Designing a minibinder for EspG

The target is the ESX secretion-associated protein EspG from Amycolatopsis.

Target sequence: MWFASGETFFARRLAGMVAAATGRGLHVALAPEPVWLGENAKAKLARLAAADLDRYAGGEPEFREIAELLSNPAKARFGWRTDNRTGVRTGMLAAASWFGVAATATGDEIHVRTFRDRRLGDVLAEMLPAGIPKAAGNGVTALLSEINGDDGDDVLDLPISKEVRQIQRLAAQQTLAAAELHVGDDPRPLRVFDTESGRWAVRTKPYNDDEVITVTPAGIKEIGDLLEAR

Starting minibinder: MVEKIELEDEDDDYEIYIANFRRGDITYYLIFFIRKDIDEEIREELKEMVERIDPDNVKIDELREVSRFASKNGIYVYISFAYNEENSQ

Structure prediction before any mutation:
Amino acid sequence: MWFASGETFFARRLAGMVAAATGRGLHVALAPEPVWLGENAKAKLARLAAADLDRYAGGEPEFREIAELLSNPAKARFGWRTDNRTGVRTGMLAAASWFGVAATATGDEIHVRTFRDRRLGDVLAEMLPAGIPKAAGNGVTALLSEINGDDGDDVLDLPISKEVRQIQRLAAQQTLAAAELHVGDDPRPLRVFDTESGRWAVRTKPYNDDEVITVTPAGIKEIGDLLEAR
Amino acid sequence: MVEKIELEDEDDDYEIYIANFRRGDITYYLIFFIRKDIDEEIREELKEMVERIDPDNVKIDELREVSRFASKNGIYVYISFAYNEENSQ
């Protein structure tokens, strides 16, 4: 049901009903892969979706409020995770007004549930698979320019630091899955990498004309805290 | 109950097909928008997939398979449902 376990929708049905209810498409994290359609087909779909909405909303009166959160929420944490072994991409949205909505999109289906009294960052982080442990090892910080190993810069007087070597070794590991997690319209996502050594979080911030990159072992709890710190 | 996949309505660029399938108290409606210039092999494979489904006892995994095949091949499928009761309630 809507309140505890949620409900799974075929993605294009949900997209149609949300468009009928709000005048807008699904949030970018949930939107299904586009299939080009002509204007006559779009108009027919809009009519079908409006009828679907009327039938559905008659039994689930809170659906229209949920649809607003699924389309253009005022407060949101969202992202995508790609499993590199399978190629499966999962969209994830935690959104709130006076109540919360948690949604995940995998394949052509979207699971939607509601929640109360939870931090959005914690809700989003919990959508990541629980079976990947926090990585062992130390967090490291380095400049982006040092990590990229500029073309002729290896011959400069500047030695490669231990921190840069650690990041380079981590980057050489096989990435099992990767996620990018966003806080509203903040342009700097939190990136999460699941590797054979565990789960890592990567953040960037400006520093002079360069960027500082921090790579940190992080489990679901730490990722939730990082999403809330912004 | 099985209904043929027939043109219900036709756009200049698209053919539209409807298939209905039951699962318990639920009737699923699959509405396909298929470009007229689609590869015939893809059209025939979709038809075969749909025809293999028991119209009175559809499985959710069968609907997922149809949706996945359609998306992979540029066919738009809208899947909806309604609850059945004694009188088509």

All structures and outcomes here are computed rather than measured, and real binding may differ.

The starting design is the first reference. In its second helix, Ser71 hydrogen-bonds to the target's Arg12 and Asp108, while Phe81, on its fourth strand, rests against target Arg13. With S71R+F81L, is the binder predicted to hold the target more firmly?

Yes, much more firmly. Arg71 forms a salt bridge with Asp108, Leu81 still meets Arg13, and binder Tyr28 gains contact with target Phe10. The charge pairing is a plausible cause, but the mutations are not tested separately. This variant becomes the reference.

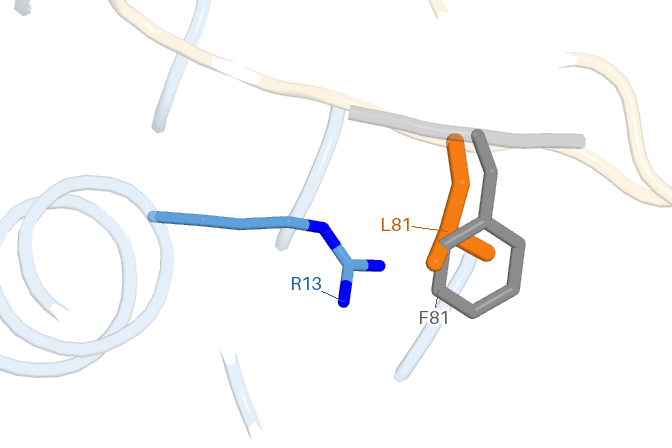
F81L beside target Arg13, with the old side chain gray, the new one orange and target residues blue, as in all the close-ups. These views use one predicted model apiece and draw its polar contacts as dashes; a bond that most other predictions lack is treated as absent in the text.

Phe33, on the binder's third strand, packs against Ala41, Lys44 and Leu45 of a target helix. Is the F33R variant expected to bind worse?

Yes, far worse, and the model cannot place it reliably on the target. A positive charge probably suits neither the nonpolar patch nor the neighbouring Lys44.

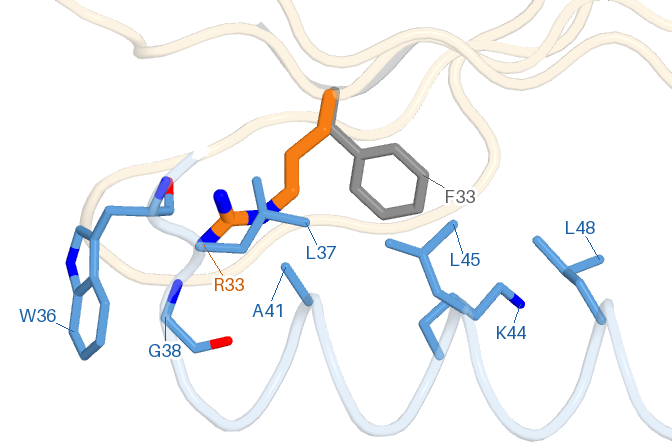
F33R, overlaid on the reference pose, near target Ala41, Lys44 and Leu45.

Is there any predicted binding benefit from F33Y, which keeps an aromatic ring at that same patch?

None; it is a major liability. Tyr33 retains Ala41 and Leu45 but loses Lys44. The site seems to tolerate added polarity or length poorly, even a hydroxyl, so Phe33 stays.

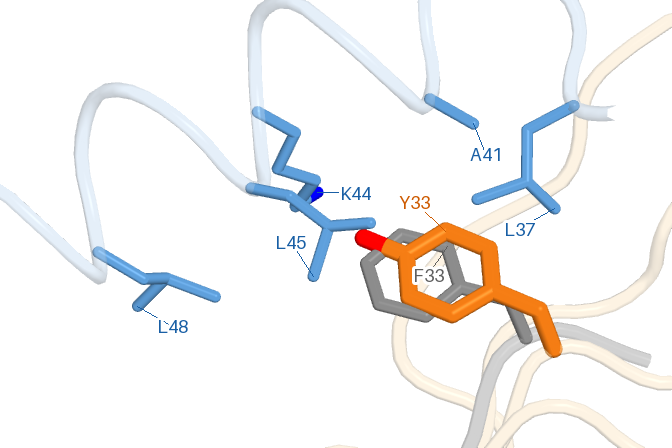
F33Y among target Leu37, Ala41, Lys44, Leu45 and Leu48.

Leu63, in the binder's second helix, lies against the target's Phe10. How does L63A alter predicted recognition?

Recognition worsens sharply. Ala63 only grazes Phe10, and although binder Ile60 now touches the ring, that does not compensate. A methyl group is probably too small to cover this hydrophobic surface.

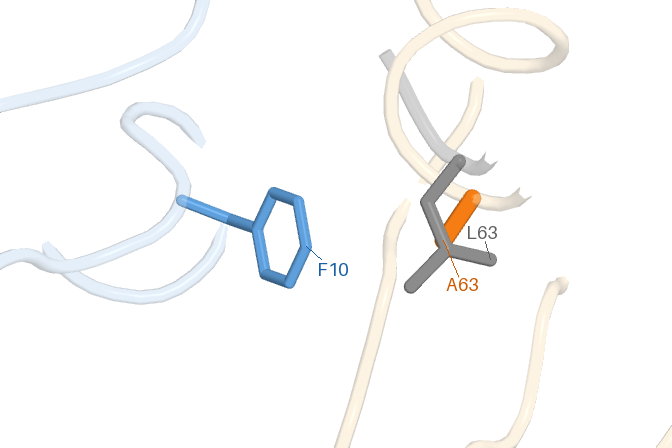
L63A next to target Phe10.

Further along that helix, Arg68 just brushes target Asp108. What is the predicted binding consequence of L63E+R68A, which changes both it and the leucine on Phe10?

Binding is greatly reduced, and no dependable pose emerges. Placing a carboxylate by an aromatic ring and removing a positive charge near Asp108 could each hurt, but this variant cannot separate them.

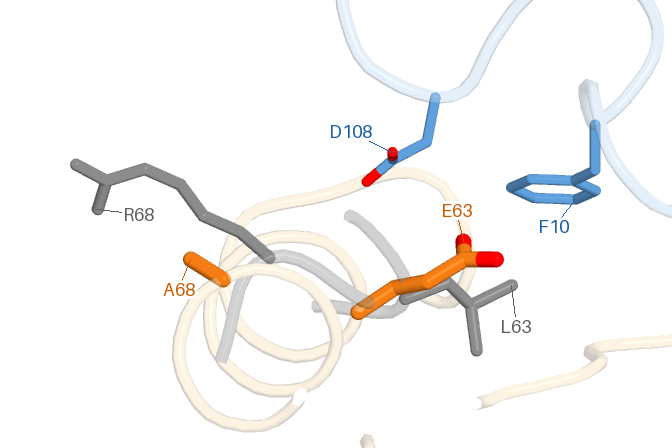
L63E+R68A, overlaid on the reference pose, with target Phe10 and Asp108.

With L63E alone replacing the leucine on Phe10, would the modelled binder grip more firmly?

No, far less firmly, so this mutation is harmful even with Arg68 present. Glu63 still reaches Phe10, but binder Tyr28 leaves the ring, Arg64 stops packing on target Glu109, and Ser67 loses its hydrogen bond to Asp108. New contacts with target Asn40, Leu48 and Asp52 do not offset this. Reach is apparently insufficient without hydrophobic character.

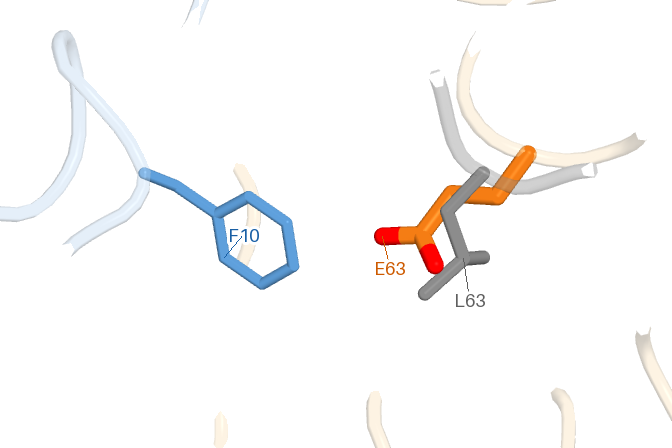
L63E beside target Phe10.

Tyr78, on the binder's fourth strand, nestles among target Arg12, Arg13, Leu45 and Ala49 and hydrogen-bonds to Asp52. Is the Y78F variant predicted to bind worse?

Yes, much worse, and its position on the target is uncertain. Phenylalanine lacks only the hydroxyl, which suggests that the bond to Asp52 helps anchor the strand.

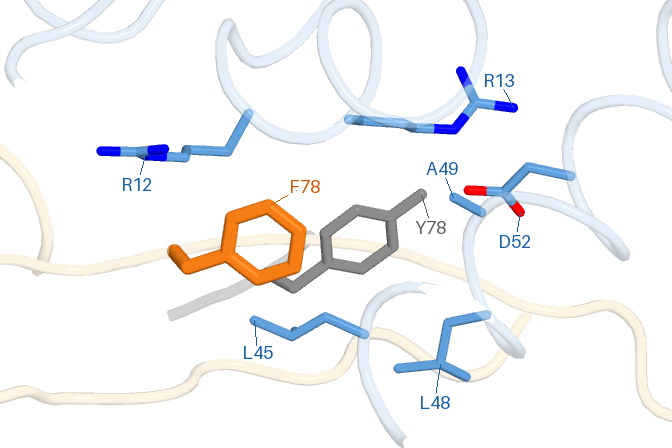
Y78F with target Arg12, Arg13, Leu45, Ala49 and Asp52.

On the same strand, Val77 makes glancing contact with target Arg12, and Ser80 hydrogen-bonds to Asp52 and Arg55. Does V77Q+S80K bring any predicted benefit?

None; the pair is a heavy liability. Gln77 remains at the margin of Arg12, while Lys80 loses the serine's hydrogen bonds and puts a positive charge near Arg55. Repulsion is a likely contributor, though the glutamine may share the blame.

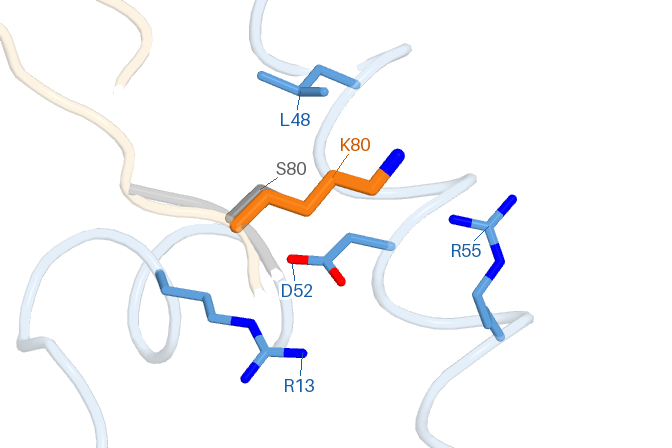
S80K near target Asp52 and Arg55.

Tyr14, on the binder's second strand, hydrogen-bonds to the backbone of target Trp36 and leans on Leu37 and Ala41. How does Y14N change recognition in the model?

Recognition improves. Asn14 bonds to the backbone of Gly38 instead and keeps Ala41. Binder Asp13 now meets Trp36 and Phe33 reaches Leu37, although Leu81 leaves Arg13. A shorter polar side chain may let the binder settle closer to this target loop. Y14N joins the reference.

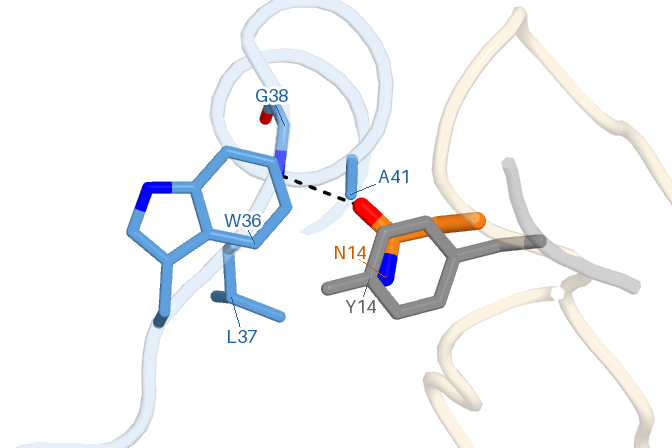
Y14N beside target Trp36, Leu37, Gly38 and Ala41.

Asp11, in a binder loop, touches target Asn40, and Tyr78 still packs between target helices while bonding to Asp52. What is the expected binding consequence of D11S+Y78F?

Binding is greatly reduced. Ser11 makes no lasting contact. Phe78 keeps the tyrosine's packing partners and adds Leu48, but cannot hydrogen-bond to Asp52. Elsewhere, binder Leu81 regains Arg13 and Tyr28 loses Phe10. Either mutation could contribute to the decline.

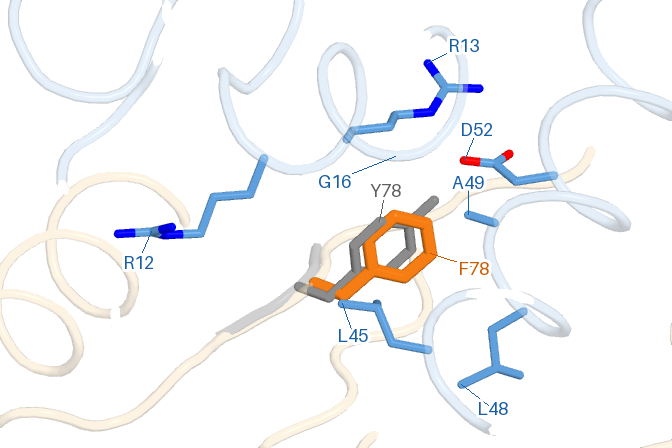
Y78F among target Arg12, Arg13, Leu45, Leu48, Ala49 and Asp52.

Asn14 holds the target's Gly38 backbone and touches Ala41, while Arg64, in the binder's second helix, forms a salt bridge with Glu109. Would N14G+R64K give a firmer predicted hold?

No, a weaker one. Lys64 preserves the salt bridge and Leu81 returns to Arg13, but Gly14 has no steady partner. Losing the asparagine's contacts is the more visible explanation, though a cost from lysine cannot be excluded.

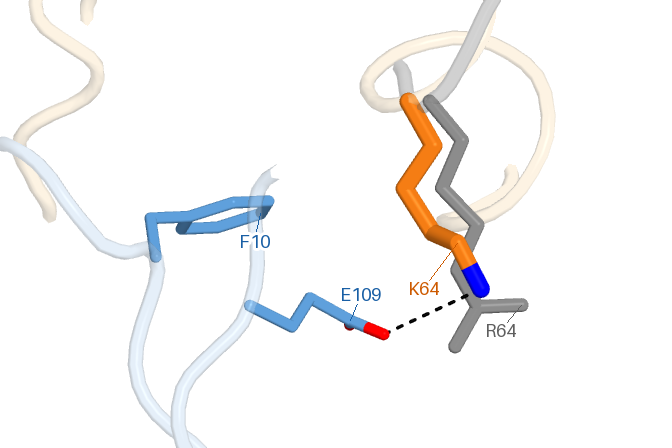
R64K with target Phe10 and Glu109.

The binder's loop residue Asp13 sits against target Trp36. Is the D13T variant expected to bind worse?

No, about equally. Thr13 packs on Trp36 too, so this contact does not appear to need a negative charge. The reference keeps Asp13.

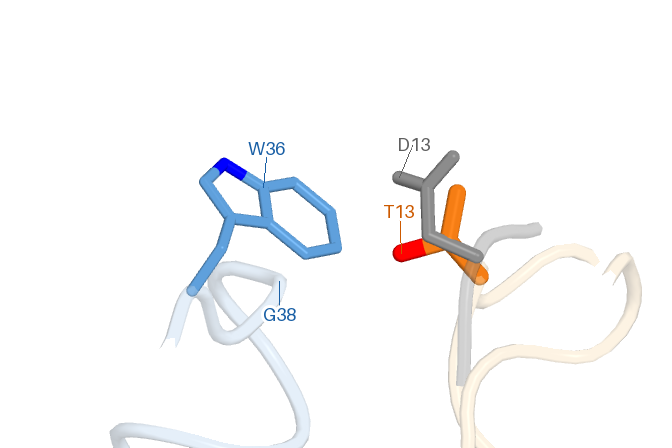
D13T beside target Trp36 and Gly38.

Is there any predicted benefit from Y78F alone, replacing the tyrosine that bonds to target Asp52, now that Asn14 is present?

None; it remains a liability. Phe78 again keeps its packing and adds Leu48, with Leu81 regaining Arg13 and Tyr28 losing Phe10. Extra nonpolar contact apparently cannot replace the hydrogen bond. The decline is smaller than with D11S+Y78F, suggesting that Asp11 also contributes.

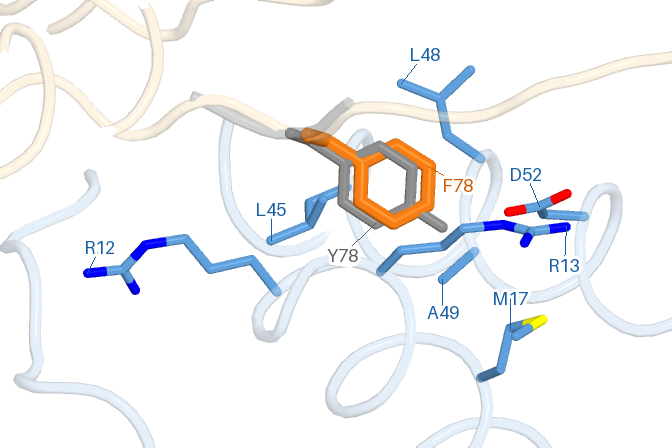
Y78F with target Arg12, Arg13, Leu45, Leu48 and Asp52.

Binder Leu63 still covers target Phe10. How does L63D affect predicted recognition?

Recognition worsens greatly. Asp63 makes no stable contact, and Arg64 and Ser67 lose their packing on target Glu109 and Asp108 respectively, despite new contacts along the binder's fourth strand. Like alanine and glutamate, aspartate probably fails to supply the broad nonpolar surface that Phe10 needs.

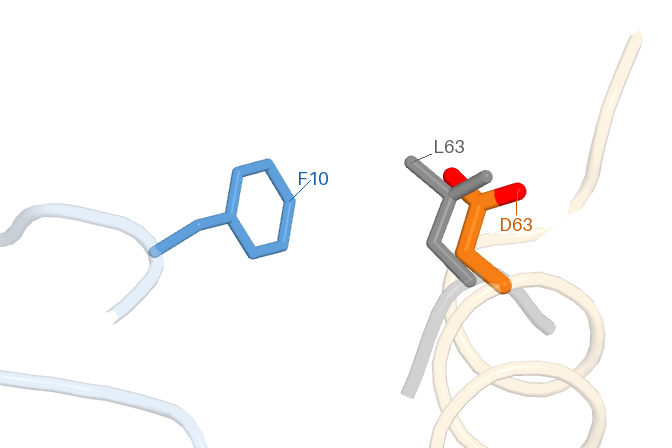
L63D next to target Phe10.

Glu51, in the binder's first helix, has no steady target partner, while Ser67, in the second, packs on and hydrogen-bonds to Asp108. What is the predicted binding consequence of E51N+S67A?

Binding is enhanced. Asn51 also lacks a steady partner, Ala67 touches Asp108 without the hydrogen bond, and binder Tyr28 loses Phe10. These contacts do not explain the gain. Alanine may favor the helix, but neither mutation is tested alone. Both are kept.

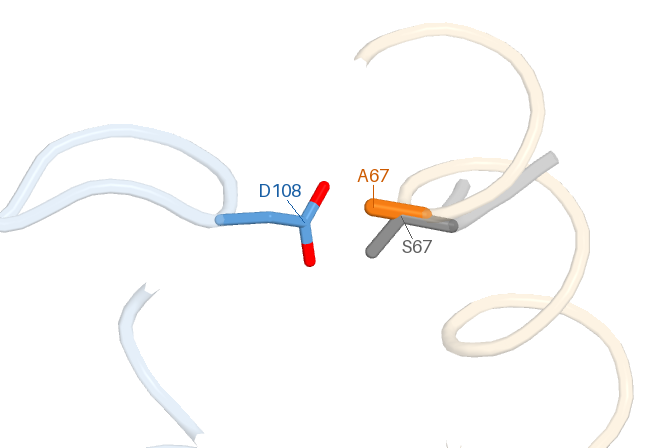
S67A beside target Asp108.

This variant, Y14N+E51N+S67A+S71R+F81L relative to the start, is the best overall. It is predicted to bind far better than the starting design, and its interface is modelled with confidence.

Final sequence: MVEKIELEDEDDDNEIYIANFRRGDITYYLIFFIRKDIDEEIREELKEMVNRIDPDNVKIDELREVARFARKNGIYVYISLAYNEENSQ

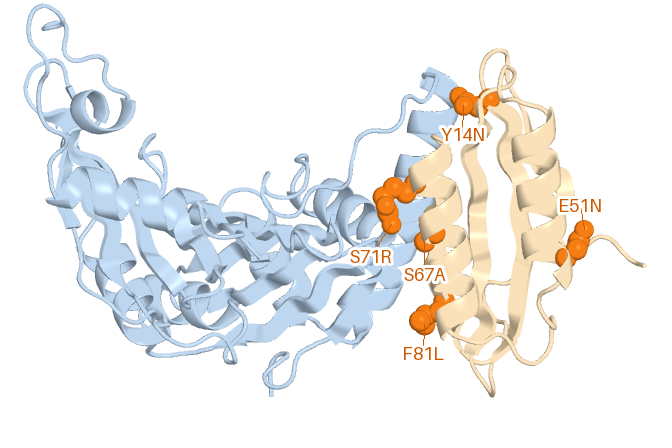
The final complex, with the target pale blue, the binder pale orange and side chains that differ from the start as orange spheres.

The predictions favor hydrophobic side chains at two patches: phenylalanine at binder position 33 against target Leu37, Ala41 and Leu45, and leucine at 63 against Phe10. They also favor tyrosine at 78, whose ring packs between target helices while its hydroxyl bonds to Asp52. Binder Tyr76, Ile79, Ile31 and Ile16 add packing, and Asp9 pairs with Lys44, though these positions are untested.

Around those anchors, the favored design offers Arg64 and Arg71 to the target's acidic Glu109 and Asp108, Asn14 to the Gly38 backbone, Asp11 to Asn40 and Ser80 to Asp52. Position 13 accepts aspartate or threonine, and alanine can serve at 67, at least alongside Asn51. The predictions argue against arginine or tyrosine at 33, small or acidic residues at 63, removing the hydroxyl at 78 and, less certainly, glycine at 14 or a positive charge at 80 near the target's Arg55.